The target is a protein-tyrosine phosphatase, or possibly one domain of it, from the fungal family Dimargaritaceae. The binding site spans strands and their neighbouring helices and loops, mixing hydrophobic and charged side chains. The binder is a nanobody of 124 residues.

Target sequence: MSIIPPEAYATVEEGIHRSSDIISAEHYPFLRNLRLRYILFLSPEVPSKATKKFAEEEDVKVVHLGLKTWQPSLGWKPVSEELIKEGLELILDRSYHPILVMCTTGLHESGAFIGCLRKLQHWNFNSIIFEYRSFANKQSRYYIEQFIELFDTDLVNVPNEPPPFFVDQQLMWEEEDREFQRTKWGPVSEV

Starting nanobody: QVQLVESGGGLVQAGGSLRLSCAASRRLHTFDAIAWFRQAPGKEREFVAKIETLFGRTTYGDSVKGRFTISRDNAEYLVYLQMDSLKPEDTAVYYCAAYDGPFYYSPDDEIIYWGQGTQVTVSS

Predicted structure:
């Protein structure tokens, strides 16, 4: 019997997954094996009946953050800084893992969200955009890419118990950045 | 069907301490919040404390603030109410309540499950 992942599924980091909400009962064995505690739902529209049923059966709590953060002023923009900030502060707390990041198609809200995570992880911009386009392909949207480029990572308050992958990456980045700044600028000479 | 069972009630002298427990039949993170209420004879039910399951935010009634602490167990089935500096006016039946909605942050109707209560008596 094959185990079938949902459309747009991938492991983002240990304990953090992504997928679409294009879900049916055939996906339940795969999703059950993830041992999820939470689903972070980034779209303002209601999660699918299949996702609701899965969450109820498997004691998974759905956090409808897309609805909480939605405002009429967002208009044609699918994501907001508040959505990304609050969502990142949730997934960067390992007490909520394993967690599945979901939006209706799994491409755009999730793509912007994961792109901003990669920015917080200090990925170069080309690698971030490559990842987004690998999921969205011909459906890639310029305003998602622009959102990621302009997102201010200083908005995100890292929780007290971040995942090990994030801690290790931040320590390595801080050491590399400190060395780069020291070698690039050198000691300041009085003139 | 969700079951909530309170325990730890009893007789204590004024100024003493007591810890109540609430055991849930379902993992705590699947609820929106867990709360404690109390009802003294001849009085209306009074809010005591609440802990939200996301981010662990706590809220306290004015009459118990600074004396009572709500917390949850690592095993994810138990919520505690630590009651310090107890007064005779804290004498009541204490009820555990669980708030359950379809999704966290849902605007839809929440279901409230209630325990059967545990008696706390504070003597002068």
């Amino acid at each position: 019997m094959s185990i079938i992942p949902p459309e747009a599924y991938a492991t983002v980091e240990e304990g953090i997954h992504r997928s679409s909400d294009i879900i049916s009962a055939e996906h339940y064995p795969f999703l059950r094996n993830l041992r999820l505690r939470y689903i972070l739902f980034l779209s303002p529209e209601v999660p699918s009946k299949a996702t609701k049923k899965f969450a109820e059966e498997e004691d998974v709590k759905v956090v409808h953050l897309g609805l909480k953060t939605w405002q009429p002023s967002l208009g044609w923009k699918p994501v907001s800084e508040e959505l990304i900030k609050e969502g990142l502060e949730l997934i960067l707390d390992r007490s909520y893992h394993p967690i599945l990041v979901m939006c209706t198609t799994g491409l755009h809200e999730s793509g912007a969200f994961i792109g901003c995570l990669r920015k917080l992880q200090h990925w170069n911009f080309n690698s971030i955009i490559f990842e987004y386009r690998s999921f969205a392909n011909k459906q890639s949207r310029y305003y998602i890419e622009q959102f990621i480029e302009l997102f201010d990572t200083d908005l995100v308050n890292v929780p007290n118990e971040p995942p090990p992958f994030f801690v290790d990456q931040q320590l390595m980045w801080e050491e590399e950045d400190r060395e780069f700044q020291r070698t690039k600028w050198g000691p300041v000479s009085e003139v | 069907q969700v079951q909530l069972v309170e325990s730890g009630g009893g007789l204590v002298q004024a100024g003493g301490s007591l810890r109540l427990s609430c055991a849930a039949s379902r993992r705590l993170h699947t609820f929106d919040a867990i709360a404690w209420f109390r009802q003294a004879p001849g009085k209306e039910r009074e809010f005591v404390a609440k802990i939200e399951t996301l981010f662990g935010r706590t809220t306290y009634g004015d009459s118990v603030k600074g004396r009572f602490t709500i917390s949850r167990d690592n095993a994810e089935y138990l919520v505690y109410l630590q009651m310090d500096s107890l007064k005779p006016e804290d004498t009541a039946v204490y009820y555990c309540a669980a708030y359950d909605g379809p999704f966290y942050y849902s605007p839809d109707d929440e279901i409230i499950y209630w325990g059967q209560g545990t008696q706390v008596t504070v003597s002068s």

Every structure here is model-generated, and every binding effect is predicted from those structures rather than measured. Residues are numbered sequentially along each chain, not by an antibody scheme.

Substitutions are always in the nanobody, and the partners they contact belong to the target. Each candidate is built on and compared with the template, the best design so far, which changes only where stated.

## Candidate 1: T30S+L54I

Thr30 in CDR1 rests against the target's Asp59 and makes a backbone hydrogen bond to Lys61. Leu54 in CDR2 leans on Val63 and Tyr96. What do two conservative substitutions, T30S+L54I, do?

Result: The modelled interface deteriorates sharply, and no reliable binding arrangement emerges. Losing a methyl group and moving a branch are small changes, but this pair cannot show which matters.

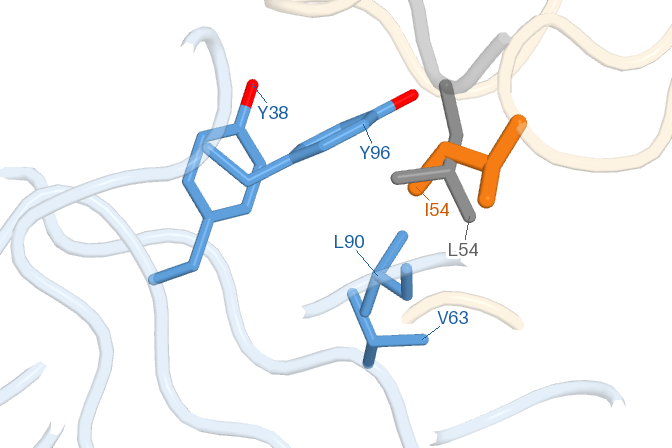
L54I is shown with the target's Tyr38, Val63, Leu90 and Tyr96, with the old side chain gray, the new one orange and target residues blue. These views use one predicted model apiece and draw its polar contacts as dashes; the description keeps to bonds found in a majority of the models.

## Candidate 2: L54I

Leucine and isoleucine are isomers. How does L54I fare alone against the target's Val63 and Tyr96?

Result: It is predicted to bind far worse, again without a dependable placement. L54I is therefore enough to cause such a loss, suggesting that shape matters here as well as hydrophobicity.

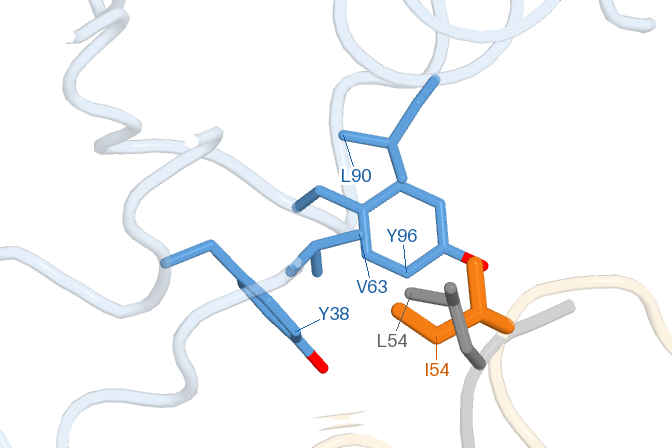
L54I appears beside the target's Tyr38, Val63, Leu90 and Tyr96.

## Candidate 3: F31G+Y104F

Phe31 in CDR1 only grazes the target's Lys61. Tyr104 in CDR3 lies against Lys61 and Val63, while its backbone hydrogen-bonds to those of Val62 and His64. What follows from F31G+Y104F?

Result: The pair is predicted to be highly damaging, leaving the nanobody's position uncertain. Glycine may loosen CDR1, or the tyrosine hydroxyl may matter; the effects are not separated.

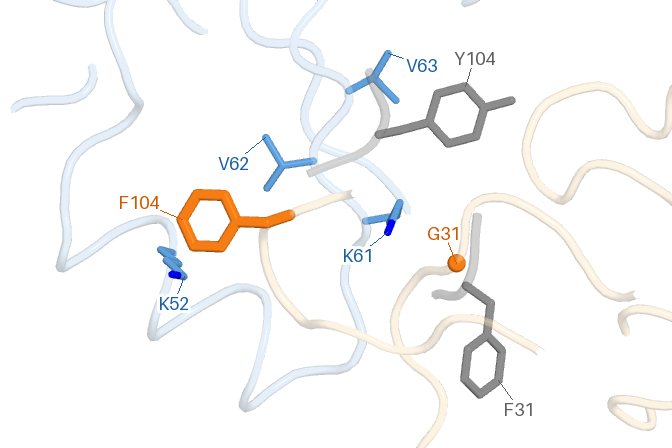
Y104F and F31G are overlaid on the template's pose near the target's Lys52, Lys61, Val62 and Val63.

## Candidate 4: L54E

Leu54 meets the target's Val63 and Tyr96 through a purely hydrocarbon side chain. How does L54E, which introduces a negative charge, compare?

Result: This is expected to be a much weaker binder, with no convincing complex. A carboxylate probably pays dearly for shedding water against this largely nonpolar patch.

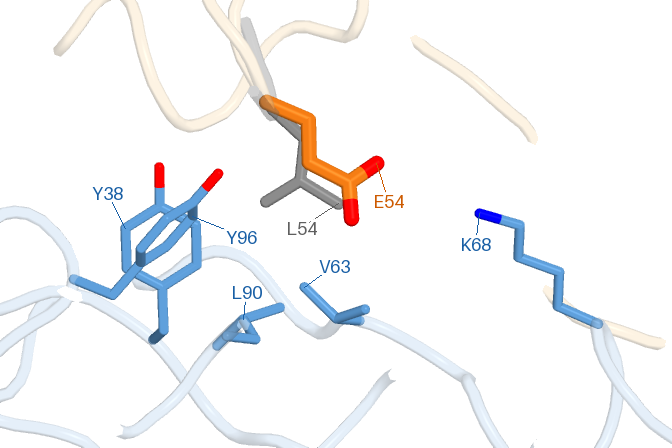
L54E is drawn with the target's Tyr38, Val63, Lys68, Leu90 and Tyr96.

## Candidate 5: F103S+Y105N

In CDR3, Phe103 nestles against the target's Pro47, Lys52 and Val62, and Tyr105 against Val63, Leu65 and Lys68. What happens when F103S+Y105N makes both small and polar?

Result: Predicted binding diminishes greatly, and the docking becomes unreliable. Removing two rings likely sacrifices considerable buried surface, though each one's share is unknown.

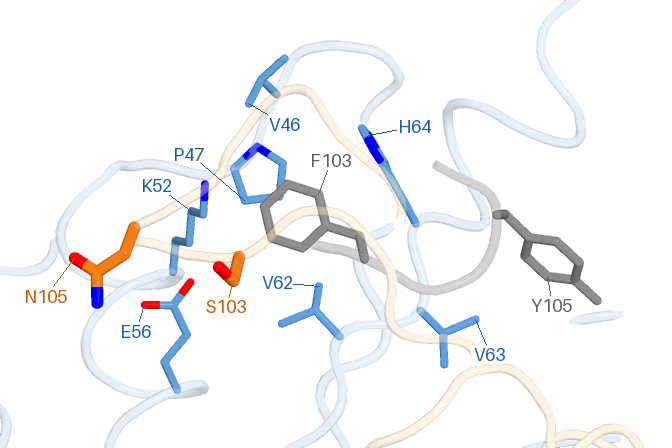
F103S and Y105N are superimposed on the template's pose, with target residues including Pro47, Lys52, Val62 and Val63.

## Candidate 6: L54Y+D100W

Leu54 contacts the target's Val63 and Tyr96, whereas Asp100 in CDR3 just brushes Lys61. What does the aromatic bulk of L54Y+D100W bring?

Result: The candidate is predicted to bind much worse and finds no well-defined orientation. Either ring might crowd the interface or distort its own loop.

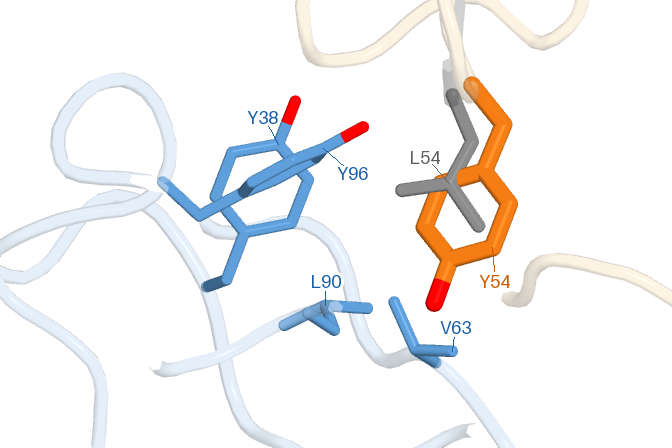
L54Y is pictured with the target's Tyr38, Val63, Leu90 and Tyr96.

## Candidate 7: D32F+L54N

Asp32 in CDR1 forms a salt bridge with the target's Lys61, and Leu54 sits on Val63 and Tyr96. How does D32F+L54N, making one position nonpolar and the other polar, perform?

Result: A steep deterioration leaves no trustworthy modelled interface. Phenylalanine cannot form the salt bridge, and asparagine's amide seems ill suited to a hydrophobic patch. Either could be responsible.

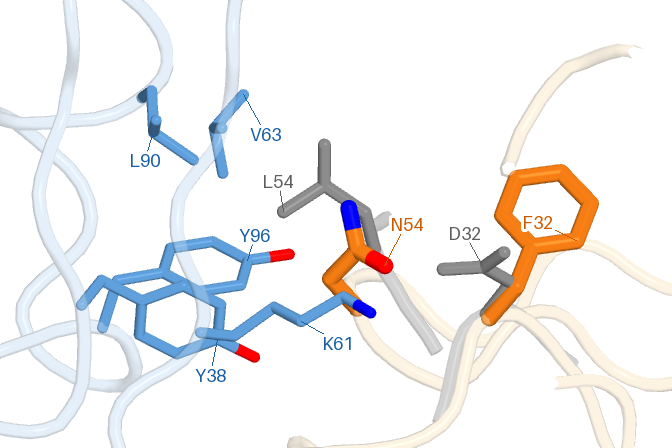
L54N and D32F are placed on the template's pose beside the target's Tyr38, Lys61, Val63, Leu90 and Tyr96.

## Candidate 8: F31Q+P102G

Phe31 has only slight contact with the target's Lys61, as does Pro102 in CDR3 with Lys52. What is the effect of F31Q+P102G at these peripheral positions?

Result: The substitutions are predicted to diminish binding severely. Gln31 still skims Lys61 and Gly102 gains a backbone hydrogen bond to it, but the nanobody shifts on the target. The original residues may help shape their loops, a role one new bond would not replace.

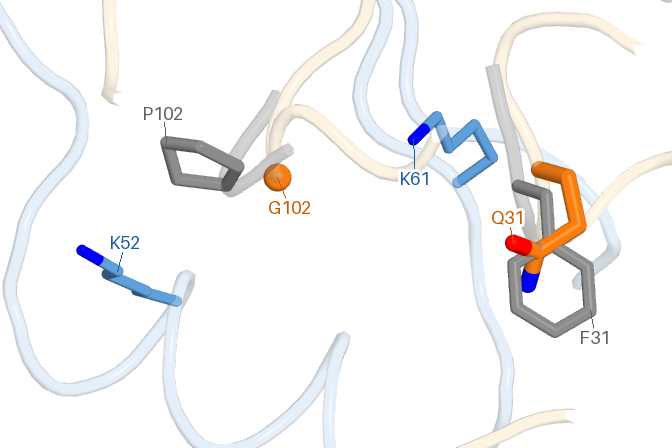
P102G and F31Q are shown with the target's Lys52 and Lys61.

## Candidate 9: R26K+F55W

Arg26 in CDR1 scarcely reaches the target's Asp59. Phe55 in CDR2 rests on Leu90 and makes a backbone hydrogen bond to Tyr96. Where does R26K+F55W lead?

Result: The modelled interface improves, and this becomes the template. Lys26 has no stable partner, while Trp55 keeps the Leu90 contact. The backbone bond to Tyr96 now comes from the nanobody's Leu54. Its Pro102 settles against Lys52, and its Pro107 loses contact with Leu67. The larger ring may seat CDR2 more snugly, but neither substitution can be credited alone.

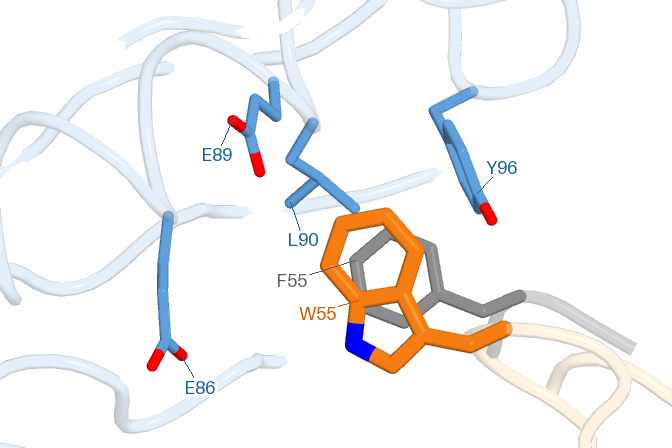
F55W appears with the target's Glu86, Glu89, Leu90 and Tyr96.

## Candidate 10: L54M+Y105N

In this template, Leu54 fits among the target's Tyr38, Val63, Leu90 and Tyr96. Tyr105 covers Val63, Leu65 and Lys68. How does L54M+Y105N compare?

Result: Binding is predicted to be far worse, with no credible docked structure. Methionine is hydrophobic but lacks leucine's fork, and asparagine covers less surface than tyrosine. Both may contribute.

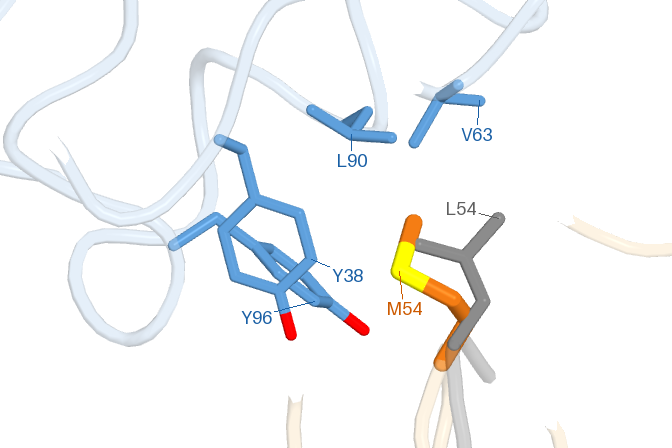
L54M is drawn beside the target's Tyr38, Val63, Leu90 and Tyr96.

## Candidate 11: D32E+Y104K

Asp32 pairs with the target's Lys61. Tyr104 lies on Lys61 and Val63 and bonds backbone to backbone with Val62 and His64. What comes of D32E+Y104K?

Result: This is expected to be a far weaker binder, and its placement is unresolved. Lys104 could repel the target's Lys61, or the longer acid could misalign the salt bridge.

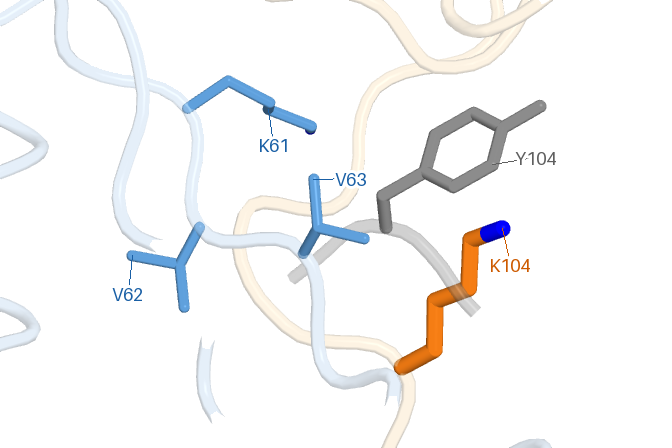
Y104K is overlaid on the template's pose with the target's Lys61, Val62 and Val63.

## Candidate 12: L54I

With Trp55 beside it, Leu54 touches the target's Tyr38, Val63, Leu90 and Tyr96, and its backbone bonds to Tyr96. How does L54I behave in this setting?

Result: It is again predicted to be very damaging, yielding no dependable complex. The preference for leucine's shape apparently holds in both templates.

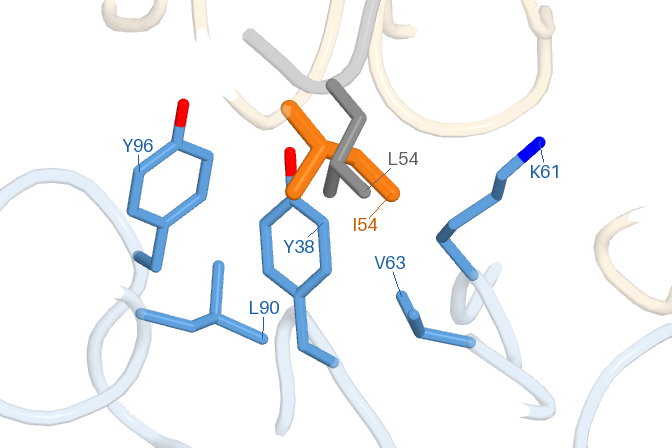
L54I is shown with the target's Tyr38, Lys61, Val63, Leu90 and Tyr96.

## Candidate 13: Y104I

Tyr104 combines side-chain contacts to the target's Lys61 and Val63 with backbone bonds to Val62 and His64. What does Y104I, bringing a residue common in strands, do?

Result: The modelled interface deteriorates substantially. Ile104 retains all those partners, so its own contacts do not explain the drop, but the nanobody's Tyr105 loses Leu65. Tyrosine at 104 may help position its neighbour.

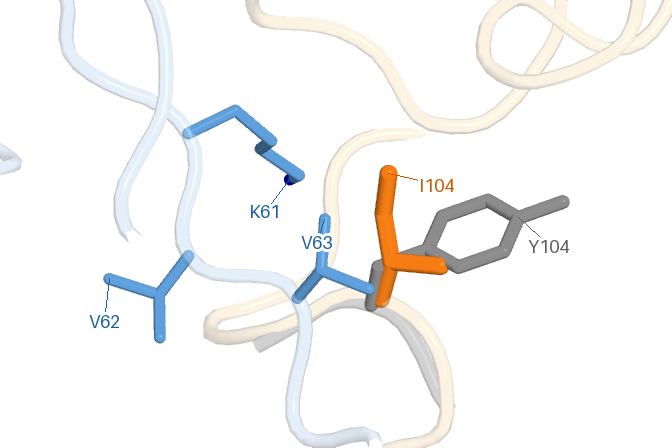
Y104I is pictured beside the target's Lys61, Val62 and Val63.

## Candidate 14: D100K

Asp100 lies at the fringe of the interface, in faint contact with the target's Lys61. What does reversing its charge with D100K do?

Result: The substitution is predicted to boost binding and is carried into the template. Lys100 makes no lasting target contact, but the nanobody's Lys26 gains a salt bridge with Asp59. The benefit seems indirect, perhaps a small resettling of the loops; the contacts do not reveal how.

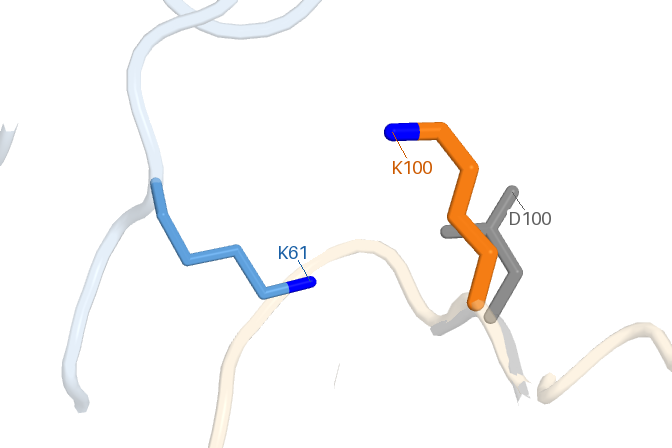
D100K appears with the target's Lys61.

## Candidate 15: G101A

Gly101 in CDR3 hydrogen-bonds through its backbone to the target's Lys61. What difference does the single methyl group of G101A make?

Result: The candidate is predicted to bind much worse. Ala101 holds no steady contact, so the bond is gone. The loop may need a backbone conformation, or a closeness of approach, that suits glycine best.

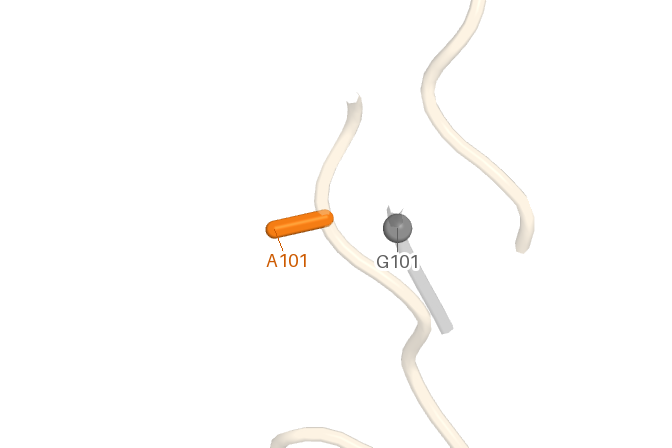
G101A is shown with the template laid onto the new pose, with no target residue close enough to draw.

## Candidate 16: Y105L

Tyr105 spreads across the target's Val63, Leu65 and Lys68. How does Y105L, hydrophobic but not aromatic, fare?

Result: Predicted binding diminishes sharply. Leu105 contacts Leu67 instead. Although the nanobody's Trp55 gains Tyr96, His29 loses its packing on Arg37, Thr30 its bond to Lys61, and Leu54 its contact with Tyr38. These scattered changes suggest that the tyrosine helps orient the whole nanobody.

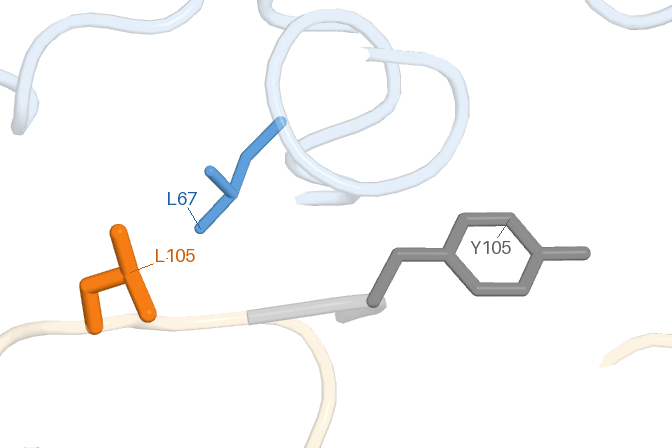
Y105L is drawn with the target's Leu67, the template laid onto the new pose.

## Candidate 17: L54V

Leu54 reaches the target's Tyr38, Val63, Leu90 and Tyr96 and bonds to Tyr96 through its backbone. What happens with L54V, one carbon shorter?

Result: It is expected to be a weaker binder, though the loss is milder than with isoleucine. Val54 only grazes those residues, and the nanobody's Tyr104 loses its contact with Lys61. Valine probably fits but underfills the space, whereas isoleucine's extra carbon may point the wrong way.

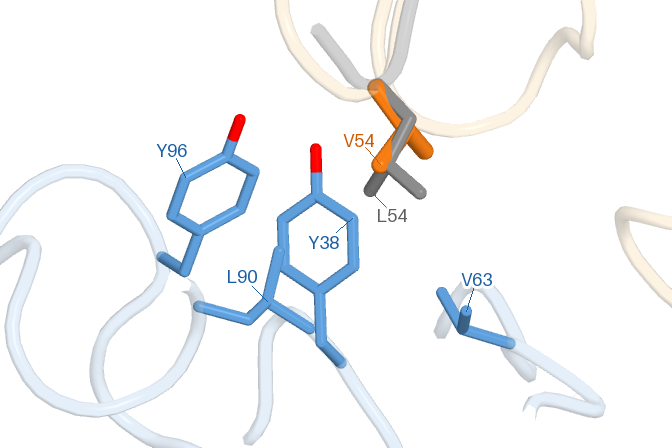
L54V sits beside the target's Tyr38, Val63, Leu90 and Tyr96.

## Candidate 18: L54G

Leu54 meets the target's Tyr38, Val63, Leu90 and Tyr96 with its side chain, and Tyr96 with its backbone too. What does L54G, leaving only the backbone, produce?

Result: The modelled interface deteriorates drastically, and no reliable arrangement remains. Glycine likely leaves the hydrophobic patch uncovered and loosens CDR2.

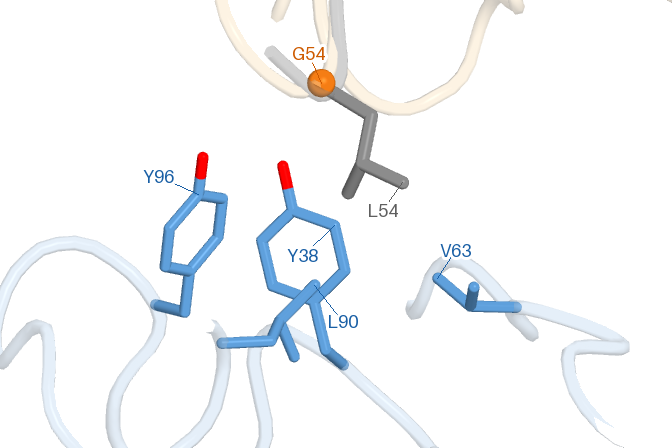
L54G is superimposed on the template's pose with the target's Tyr38, Val63, Leu90 and Tyr96.

## The best design

Candidate 14, carrying R26K+F55W+D100K, is best overall. It is predicted to bind better than the starting nanobody, and its interface is modelled with confidence.

Final sequence: QVQLVESGGGLVQAGGSLRLSCAASKRLHTFDAIAWFRQAPGKEREFVAKIETLWGRTTYGDSVKGRFTISRDNAEYLVYLQMDSLKPEDTAVYYCAAYKGPFYYSPDDEIIYWGQGTQVTVSS

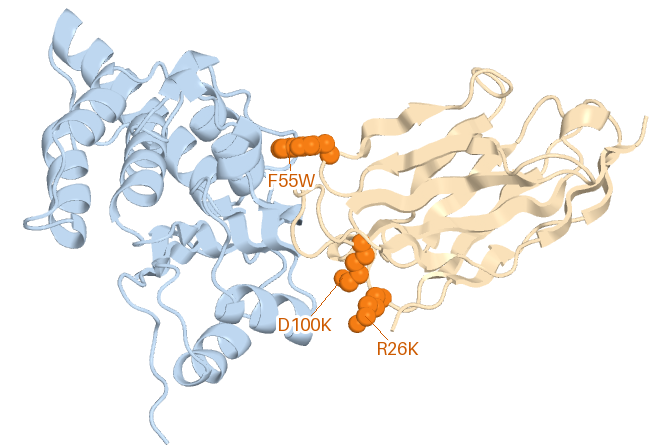
The whole final complex shows the target in pale blue, the nanobody in pale orange and the substituted side chains as orange spheres.

## What this target wants

The predictions favor leucine at nanobody position 54, against the target's Tyr38, Val63, Leu90 and Tyr96. Every candidate replacing it fares worse, with isoleucine, valine, glutamate and glycine each doing so alone. Next door, tryptophan at 55 lies on Leu90, though its advantage appears only together with R26K.

In CDR3, they favor glycine at 101 and tyrosines at 104 and 105, with the backbone of 104 paired to the target's Val62 and His64. Pro102 and Phe103, both against the target's Lys52, also look worth keeping, although each is replaced only in a pair. Lysine is preferred to aspartate at 100, apparently indirectly.

Polar contacts complete the modelled interface. The nanobody's Lys26, Asp32 and framework Glu76 form salt bridges with the target's Asp59, Lys61 and Arg37, respectively, while its His29 and Thr30 add hydrogen bonds.

The predictions argue against reshaping position 54, adding a side chain at 101, or trading the CDR3 aromatics for aliphatic or polar residues. On this surface, even a chemically conservative substitution can be predicted to cost a great deal.